Scientist: What surface does this nanobody cover on its target, a four helix bundle protein from Robertkochia?

Colleague: Mainly the end of one helix, the short loop after it and the start of the next. Both the structures and the binding outcomes we discuss are computed, and none is measured.

Scientist: Here are the sequences, each numbered sequentially, without antibody numbering.

Target: MNHLEIKSFEFSLNIVKFCKGLATEQKEYIISKQLLKSGTAIGANYREAAYAESRADFIHKMCISQKECNETIYWLDILQRSNDYDEEFQKQLKEEATVLMKLISKTILTAKRNRKAQKI

Starting nanobody: QVQLQESGGGLVQAGGSLRLSCAASGRTDSLGVMAWFRQTPGKEREFVAAIKLSDGSTLYADSVKGRLTISRGNAKNTVSLQMNVLKPDDTAVYYCAAKDEGFIGWFPYWGQGTQVTVSS

Structure prediction before any mutation:
Amino acid sequence: MNHLEIKSFEFSLNIVKFCKGLATEQKEYIISKQLLKSGTAIGANYREAAYAESRADFIHKMCISQKECNETIYWLDILQRSNDYDEEFQKQLKEEATVLMKLISKTILTAKRNRKAQKI
Amino acid sequence: QVQLQESGGGLVQAGGSLRLSCAASGRTDSLGVMAWFRQTPGKEREFVAAIKLSDGSTLYADSVKGRLTISRGNAKNTVSLQMNVLKPDDTAVYYCAAKDEGFIGWFPYWGQGTQVTVSS
Repeated sequence: MNHLEIKSFEFSLNIVKFCKGLATEQKEYIISKQLLKSGTAIGANYREAAYAESRADFIHKMCISQKECNETIYWLDILQRSNDYDEEFQKQLKEEATVLMKLISKTILTAKRNRKAQKI
Repeated sequence: QVQLQESGGGLVQAGGSLRLSCAASGRTDSLGVMAWFRQTPGKEREFVAAIKLSDGSTLYADSVKGRLTISRGNAKNTVSLQMNVLKPDDTAVYYCAAKDEGFIGWFPYWGQGTQVTVSS
């Protein structure tokens, strides 16, 4: 199991836990739903990319994962400025999403330059 | 230099079963994942199922869960696709694909395909 697979799955679990708390303890139902959807989609789209039929298909699916990661960071940035619920967990999630963004972006660049994707 | 050979395709009535097989030959020492894809005329090739050769773990497309089963064959670097309760929509050319252990990208090795036709 590679770093991107492990980290995206672990991030999804942390997102589920955080969003559940945000909804149940803060009664915040709108951003929590959006964050849950985009945050868990990062790993879901990565798993689809791992079984891509071609280099172009792989790049396309990884770009979808990248888009979801960027949206996740956007919602976390909004929360950081609008809600102080579990501030330390928010900081942790932002750091994890930033690491995922770097890994996904490097993977896309490598696939565009080389005919084989690098192991992570 | 990996060659893949599919077998087991044919004509079957709706509700029936078929078992497809794929055997890899050539430089197979580093193969890690084998998969089935399918393609109907005029449509893009779609993922069906994959299996890791090392531990037998599997992944299925949602459209085939519960009806199609991928498994490792008795011979090394051989996989099969058991297809049950076949529907006319399952009519396609079925391709075997493979990739090396640890490669996170796309499938570089492909068979020639075997026709499966499901009559109503």

Each candidate mutates the parent, meaning the best design so far. What does Gly105Ser in CDR3 do?

Colleague: The modelled interface deteriorates sharply. The glycine grazes target Ala49, Ala50, Phe58 and Ala117, while the serine version has no reliable binding pose. Perhaps there is no room for a side chain, or the loop needs glycine's backbone freedom.

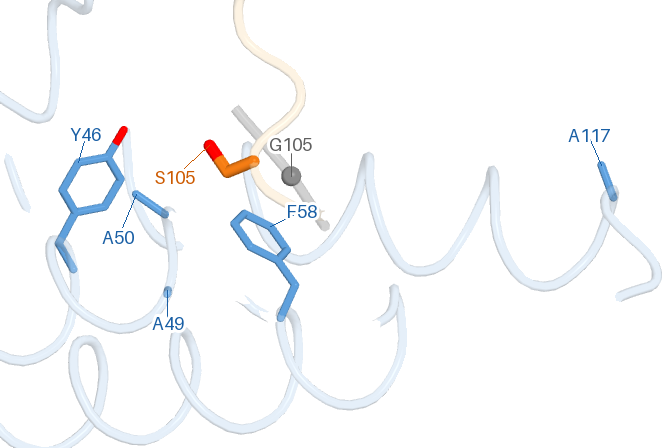
Gly105Ser near target Ala49, Ala50 and Phe58, with the old side chain gray, the new one orange and target residues blue. In every panel, a dashed line is a polar contact in that particular model; some don't hold up in repeat predictions, and the text doesn't count them.

Scientist: And Asp100Ser, also in CDR3?

Colleague: Predicted affinity is essentially unchanged. The aspartate only brushes target Lys116 and serine makes no lasting contact, so the charge seems to contribute little. The parent stays.

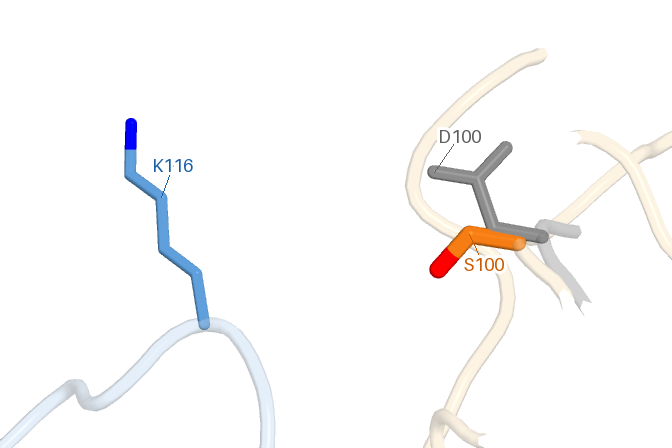
Asp100Ser with target Lys116.

Scientist: What about Ile104Val in the same loop?

Colleague: The modelled interface holds about level. Isoleucine rests against target Asn2, Gln118 and Ile120, whereas the shorter valine meets Tyr46. The exchange appears even, and isoleucine remains.

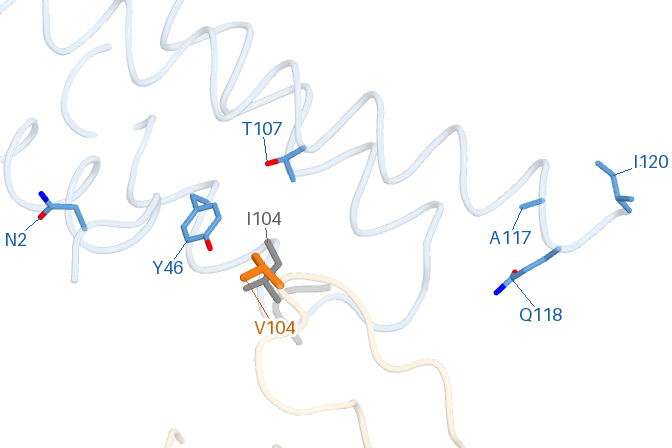
Ile104Val with target Asn2, Tyr46, Gln118 and Ile120.

Scientist: How does Leu59Tyr in CDR2 fare?

Colleague: It is predicted to boost binding. Leucine lies against target Tyr51; tyrosine keeps that contact and also reaches Arg47, probably because its longer, flat side chain can span both. This becomes the parent.

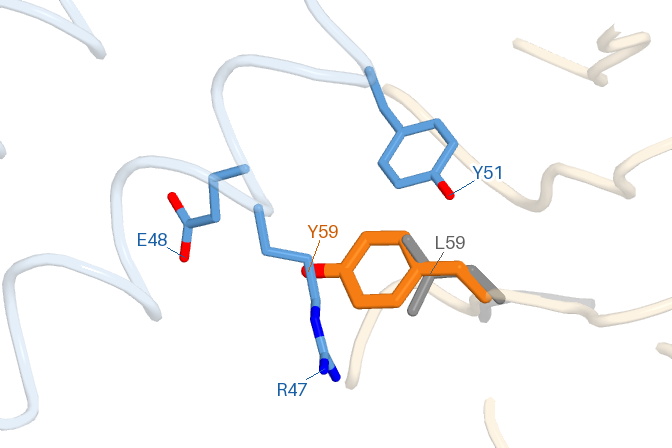
Leu59Tyr with target Arg47, Glu48 and Tyr51.

Scientist: Staying in CDR2, Ala50Leu?

Colleague: That is expected to hurt badly. The binder's alanine sits against target Tyr51, and with leucine no dependable pose emerges. The branched side chain may take up space the ring needs.

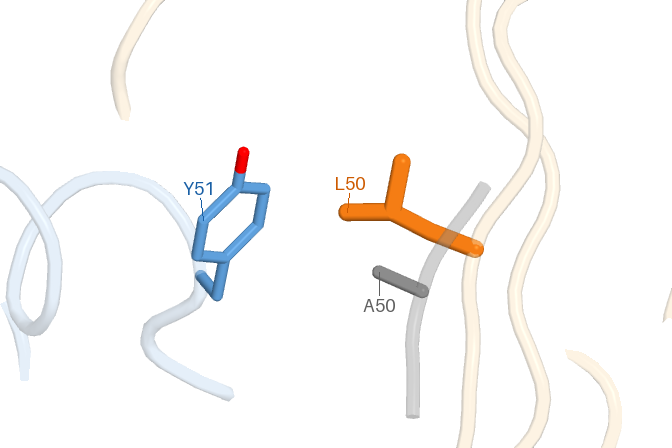
Ala50Leu with target Tyr51.

Scientist: What happens with Phe103Gln in CDR3?

Colleague: Predicted affinity is lower. Both residues contact target Ala117, but binder Trp106 loses its contact with target Ala52, even as binder Ile104 gains Phe58. Replacing the ring may shift how the loop sits.

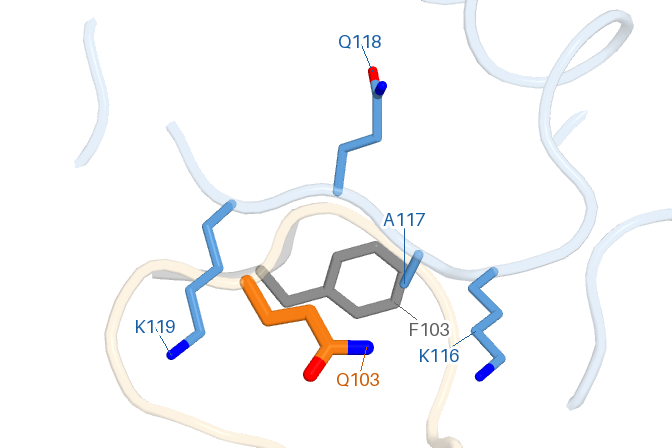
Phe103Gln with target Lys116, Ala117, Gln118 and Lys119.

Scientist: And Phe107Tyr, further along CDR3?

Colleague: It is predicted to diminish binding greatly. Phenylalanine presses on target Tyr51 and forms a backbone-to-backbone hydrogen bond with Ala52. Tyrosine yields no trustworthy pose, suggesting that even one added hydroxyl is hard to accommodate here.

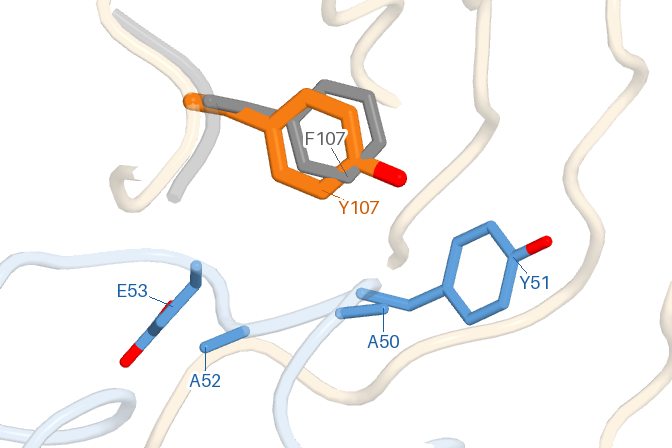
Phe107Tyr laid onto the parent's pose, with target Ala50, Tyr51, Ala52 and Glu53.

Scientist: What does Ala50Met do?

Colleague: The modelled interface deteriorates severely. Methionine still contacts target Tyr51 as alanine does, but binder Phe103 comes away from target Ala117. The extra bulk may push the partners out of their fit.

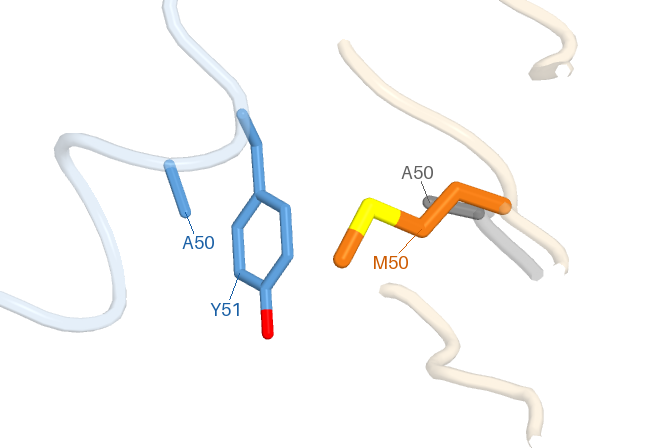
Ala50Met with target Ala50 and Tyr51.

Scientist: And Ala50Asp?

Colleague: Predicted affinity is far lower. Alanine's contact with target Tyr51 gives way to an uncertain pose. Aspartate adds both size and a charge that is probably costly to bury against the ring.

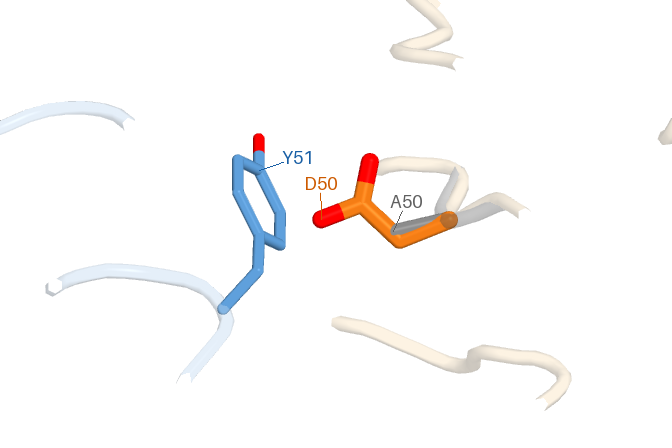
Ala50Asp laid onto the parent's pose, with target Tyr51.

Scientist: How about Phe103Leu?

Colleague: This is expected to hurt. Leucine keeps target Ala117 and adds Gln118 and Lys119, while binder Ile104 gains target Tyr46 and binder Trp106 gains Ala111. Yet Trp106 loses target Ala52, as it does with glutamine. That shared loss may outweigh the additions, so phenylalanine stays.

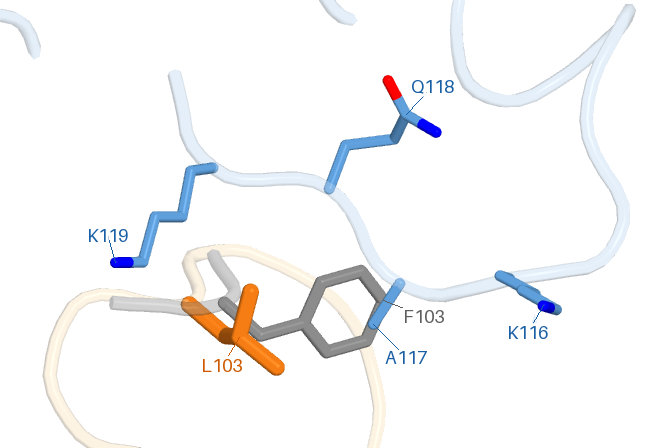
Phe103Leu with target Lys116, Ala117, Gln118 and Lys119.

Scientist: What comes of Tyr59Trp?

Colleague: Predicted affinity is much lower. Tryptophan lies against target Arg47 and Tyr51 just as tyrosine does, so the contacts don't explain the drop.

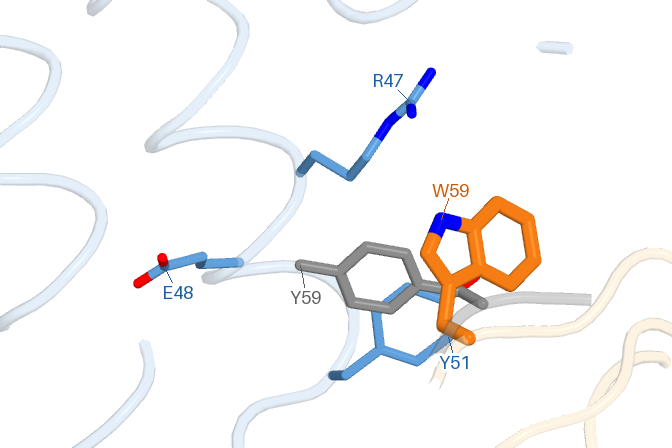
Tyr59Trp with target Arg47, Glu48 and Tyr51.

Scientist: And Gly105Asn?

Colleague: The modelled interface deteriorates drastically. Glycine skims target Ala49, Ala50 and Phe58, but asparagine leaves no credible pose. Asparagine can often mimic glycine's backbone angles, so crowding may be the larger problem.

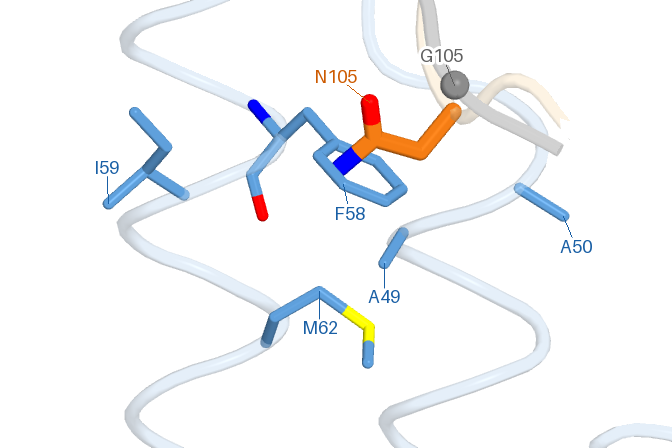
Gly105Asn laid onto the parent's pose, with target Ala49, Ala50 and Phe58.

Scientist: What about Tyr59Arg?

Colleague: It is predicted to diminish binding. Arginine keeps the contact with target Tyr51, forms a salt bridge with Glu48 and hydrogen bonds to the Arg47 backbone. However, where tyrosine rests against Arg47, it brings a second positive charge close. Repulsion and the lost ring plausibly outweigh the new bonds.

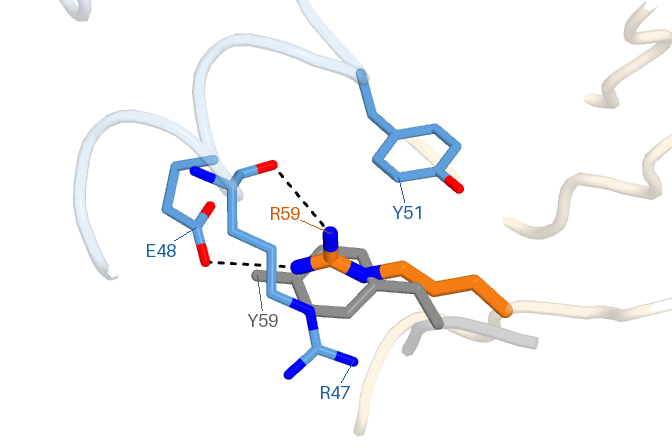
Tyr59Arg with target Arg47, Glu48 and Tyr51.

Scientist: How does Ile104Tyr do?

Colleague: The modelled interface improves. In this parent, isoleucine contacts target Gln118 and Ile120. Tyrosine keeps Ile120, settles against target Tyr46 and Ala50, and hydrogen bonds to the Tyr46 backbone. Valine also meets Tyr46, without a gain, so the broader ring and the hydrogen bond probably make the difference. Tyr104 joins Tyr59 in the parent.

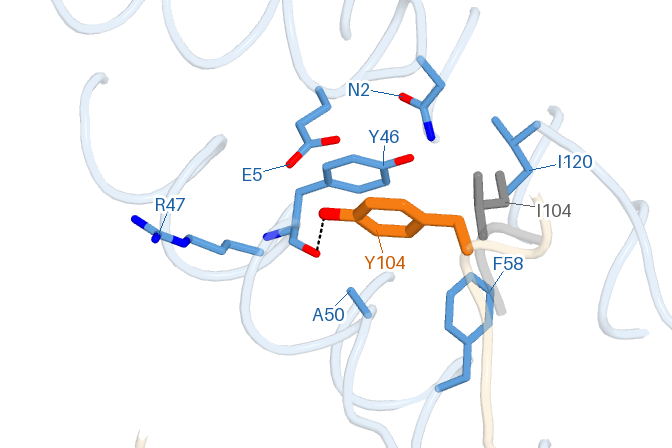
Ile104Tyr with target Tyr46, Ala50 and Ile120.

Scientist: And Gly105Asp?

Colleague: It is expected to hurt a great deal. Glycine's light contact with target Ala49, Ala50 and Phe58 is replaced by an unreliable pose. A carboxylate likely suits this close, nonpolar spot poorly in both size and charge.

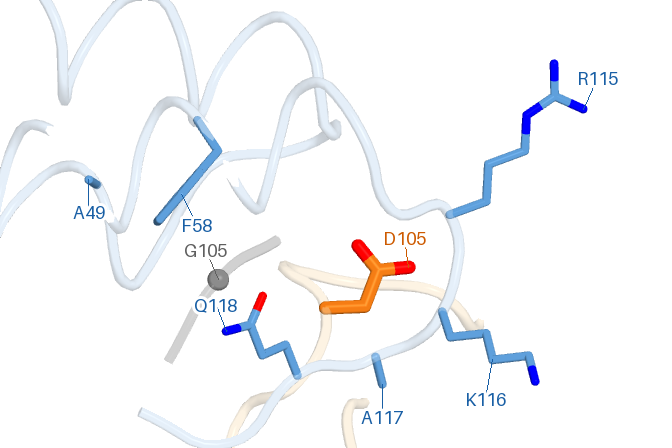
Gly105Asp laid onto the parent's pose, with target Ala49, Phe58 and Arg115.

Scientist: What does Lys52His in CDR2 do?

Colleague: That is expected to help. Lysine has no persistent target contact, whereas histidine hydrogen bonds to target Tyr51. Its compact, more rigid ring probably holds a bonding group in the right place. His52 is carried forward.

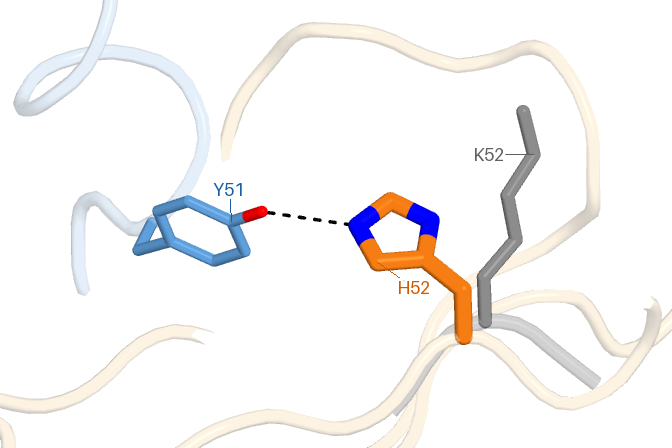
Lys52His with target Tyr51.

Scientist: How about Phe107Val?

Colleague: It is predicted to diminish binding steeply. Phenylalanine supplies the contact with target Tyr51 and the backbone bond to Ala52, and valine gives no convincing pose. Valine could make that bond in principle, so the ring is probably needed to fill the space and position the backbone.

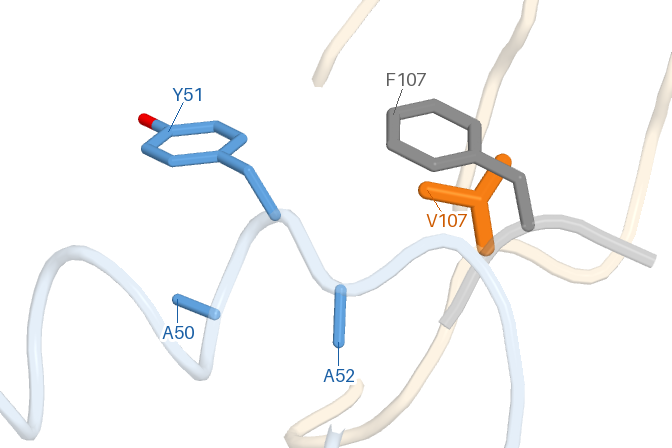
Phe107Val with target Ala50, Tyr51 and Ala52.

Scientist: And Ala50Gly?

Colleague: The modelled interface deteriorates heavily. Without alanine's methyl group, the residue hardly reaches target Tyr51, and binder Tyr59 loses its contact with target Arg47. With the larger replacements also faring poorly, a methyl seems to be just the size that fits.

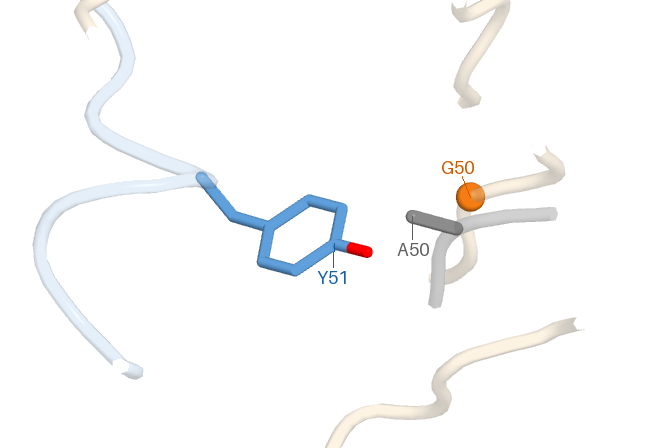
Ala50Gly with target Tyr51.

Scientist: What about Gly105Leu?

Colleague: Predicted affinity is far lower. Glycine grazes target Ala49 through Ala52 and Phe58, while leucine presses on Phe58. Binder Arg45 gains a salt bridge with target Glu53, and binder Tyr104 and Trp106 pick up target Ala117. But Tyr104 loses its hydrogen bond and its contacts with target Tyr46 and Ala50. The side chain seems to pry the loop from its seat.

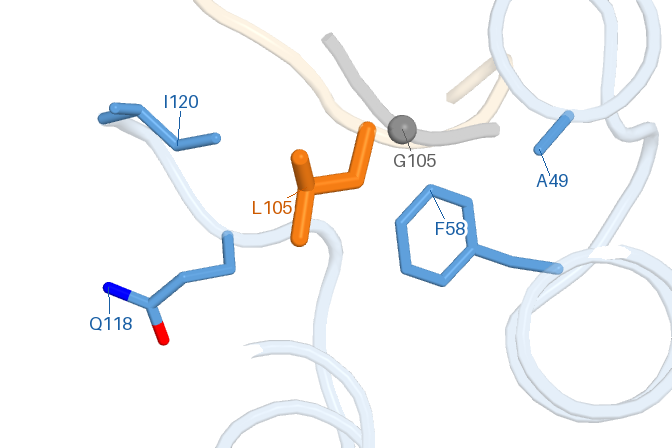
Gly105Leu with target Ala49, Phe58, Gln118 and Ile120.

Scientist: Which design is best overall?

Colleague: The one carrying Lys52His + Leu59Tyr + Ile104Tyr. Its predicted affinity is far higher than the starting nanobody's, and its interface is modelled with confidence.

Final nanobody: QVQLQESGGGLVQAGGSLRLSCAASGRTDSLGVMAWFRQTPGKEREFVAAIHLSDGSTYYADSVKGRLTISRGNAKNTVSLQMNVLKPDDTAVYYCAAKDEGFYGWFPYWGQGTQVTVSS

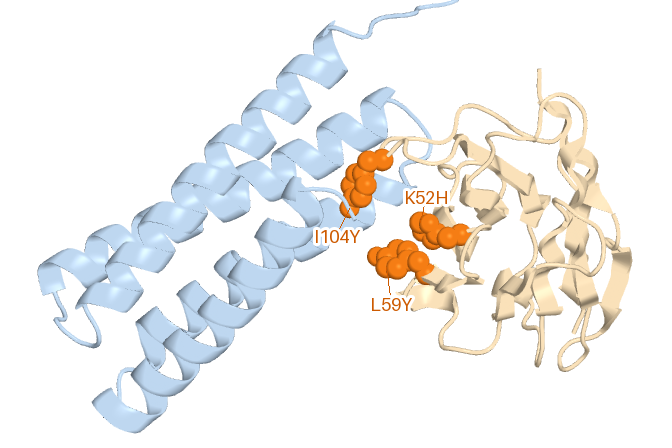
The whole final complex, with the target pale blue, the binder pale orange and the side chains that differ from the start as orange spheres.

Scientist: So what does this target want from a binder?

Colleague: The predictions favor a close fit around target Tyr51. Binder Phe47, Ala50, Tyr59 and Phe107 surround it, and His52 hydrogen bonds to it. Of the residues tried, position 50 prefers alanine's single methyl, 107 a plain phenyl ring, and 59 a tyrosine that also covers target Arg47.

They also favor hydrogen bonds to the target's backbone: binder Tyr104 to Tyr46, Lys99 to Ala50, and Phe107 to Ala52. Binder Trp106 covers target Ala52, Ser54, Arg55 and Phe58, and framework Phe37 and Trp110 flank target Glu53. The roles of Trp106, Lys99 and the framework rest on contacts alone, since no candidate mutates them.

The models argue against any side chain at binder position 105, a larger, smaller or charged residue at 50, tyrosine or valine at 107, tryptophan or arginine at 59, and glutamine or leucine in place of Phe103. They favor added contacts that leave the fit around target Tyr51 and the seating of CDR3 intact.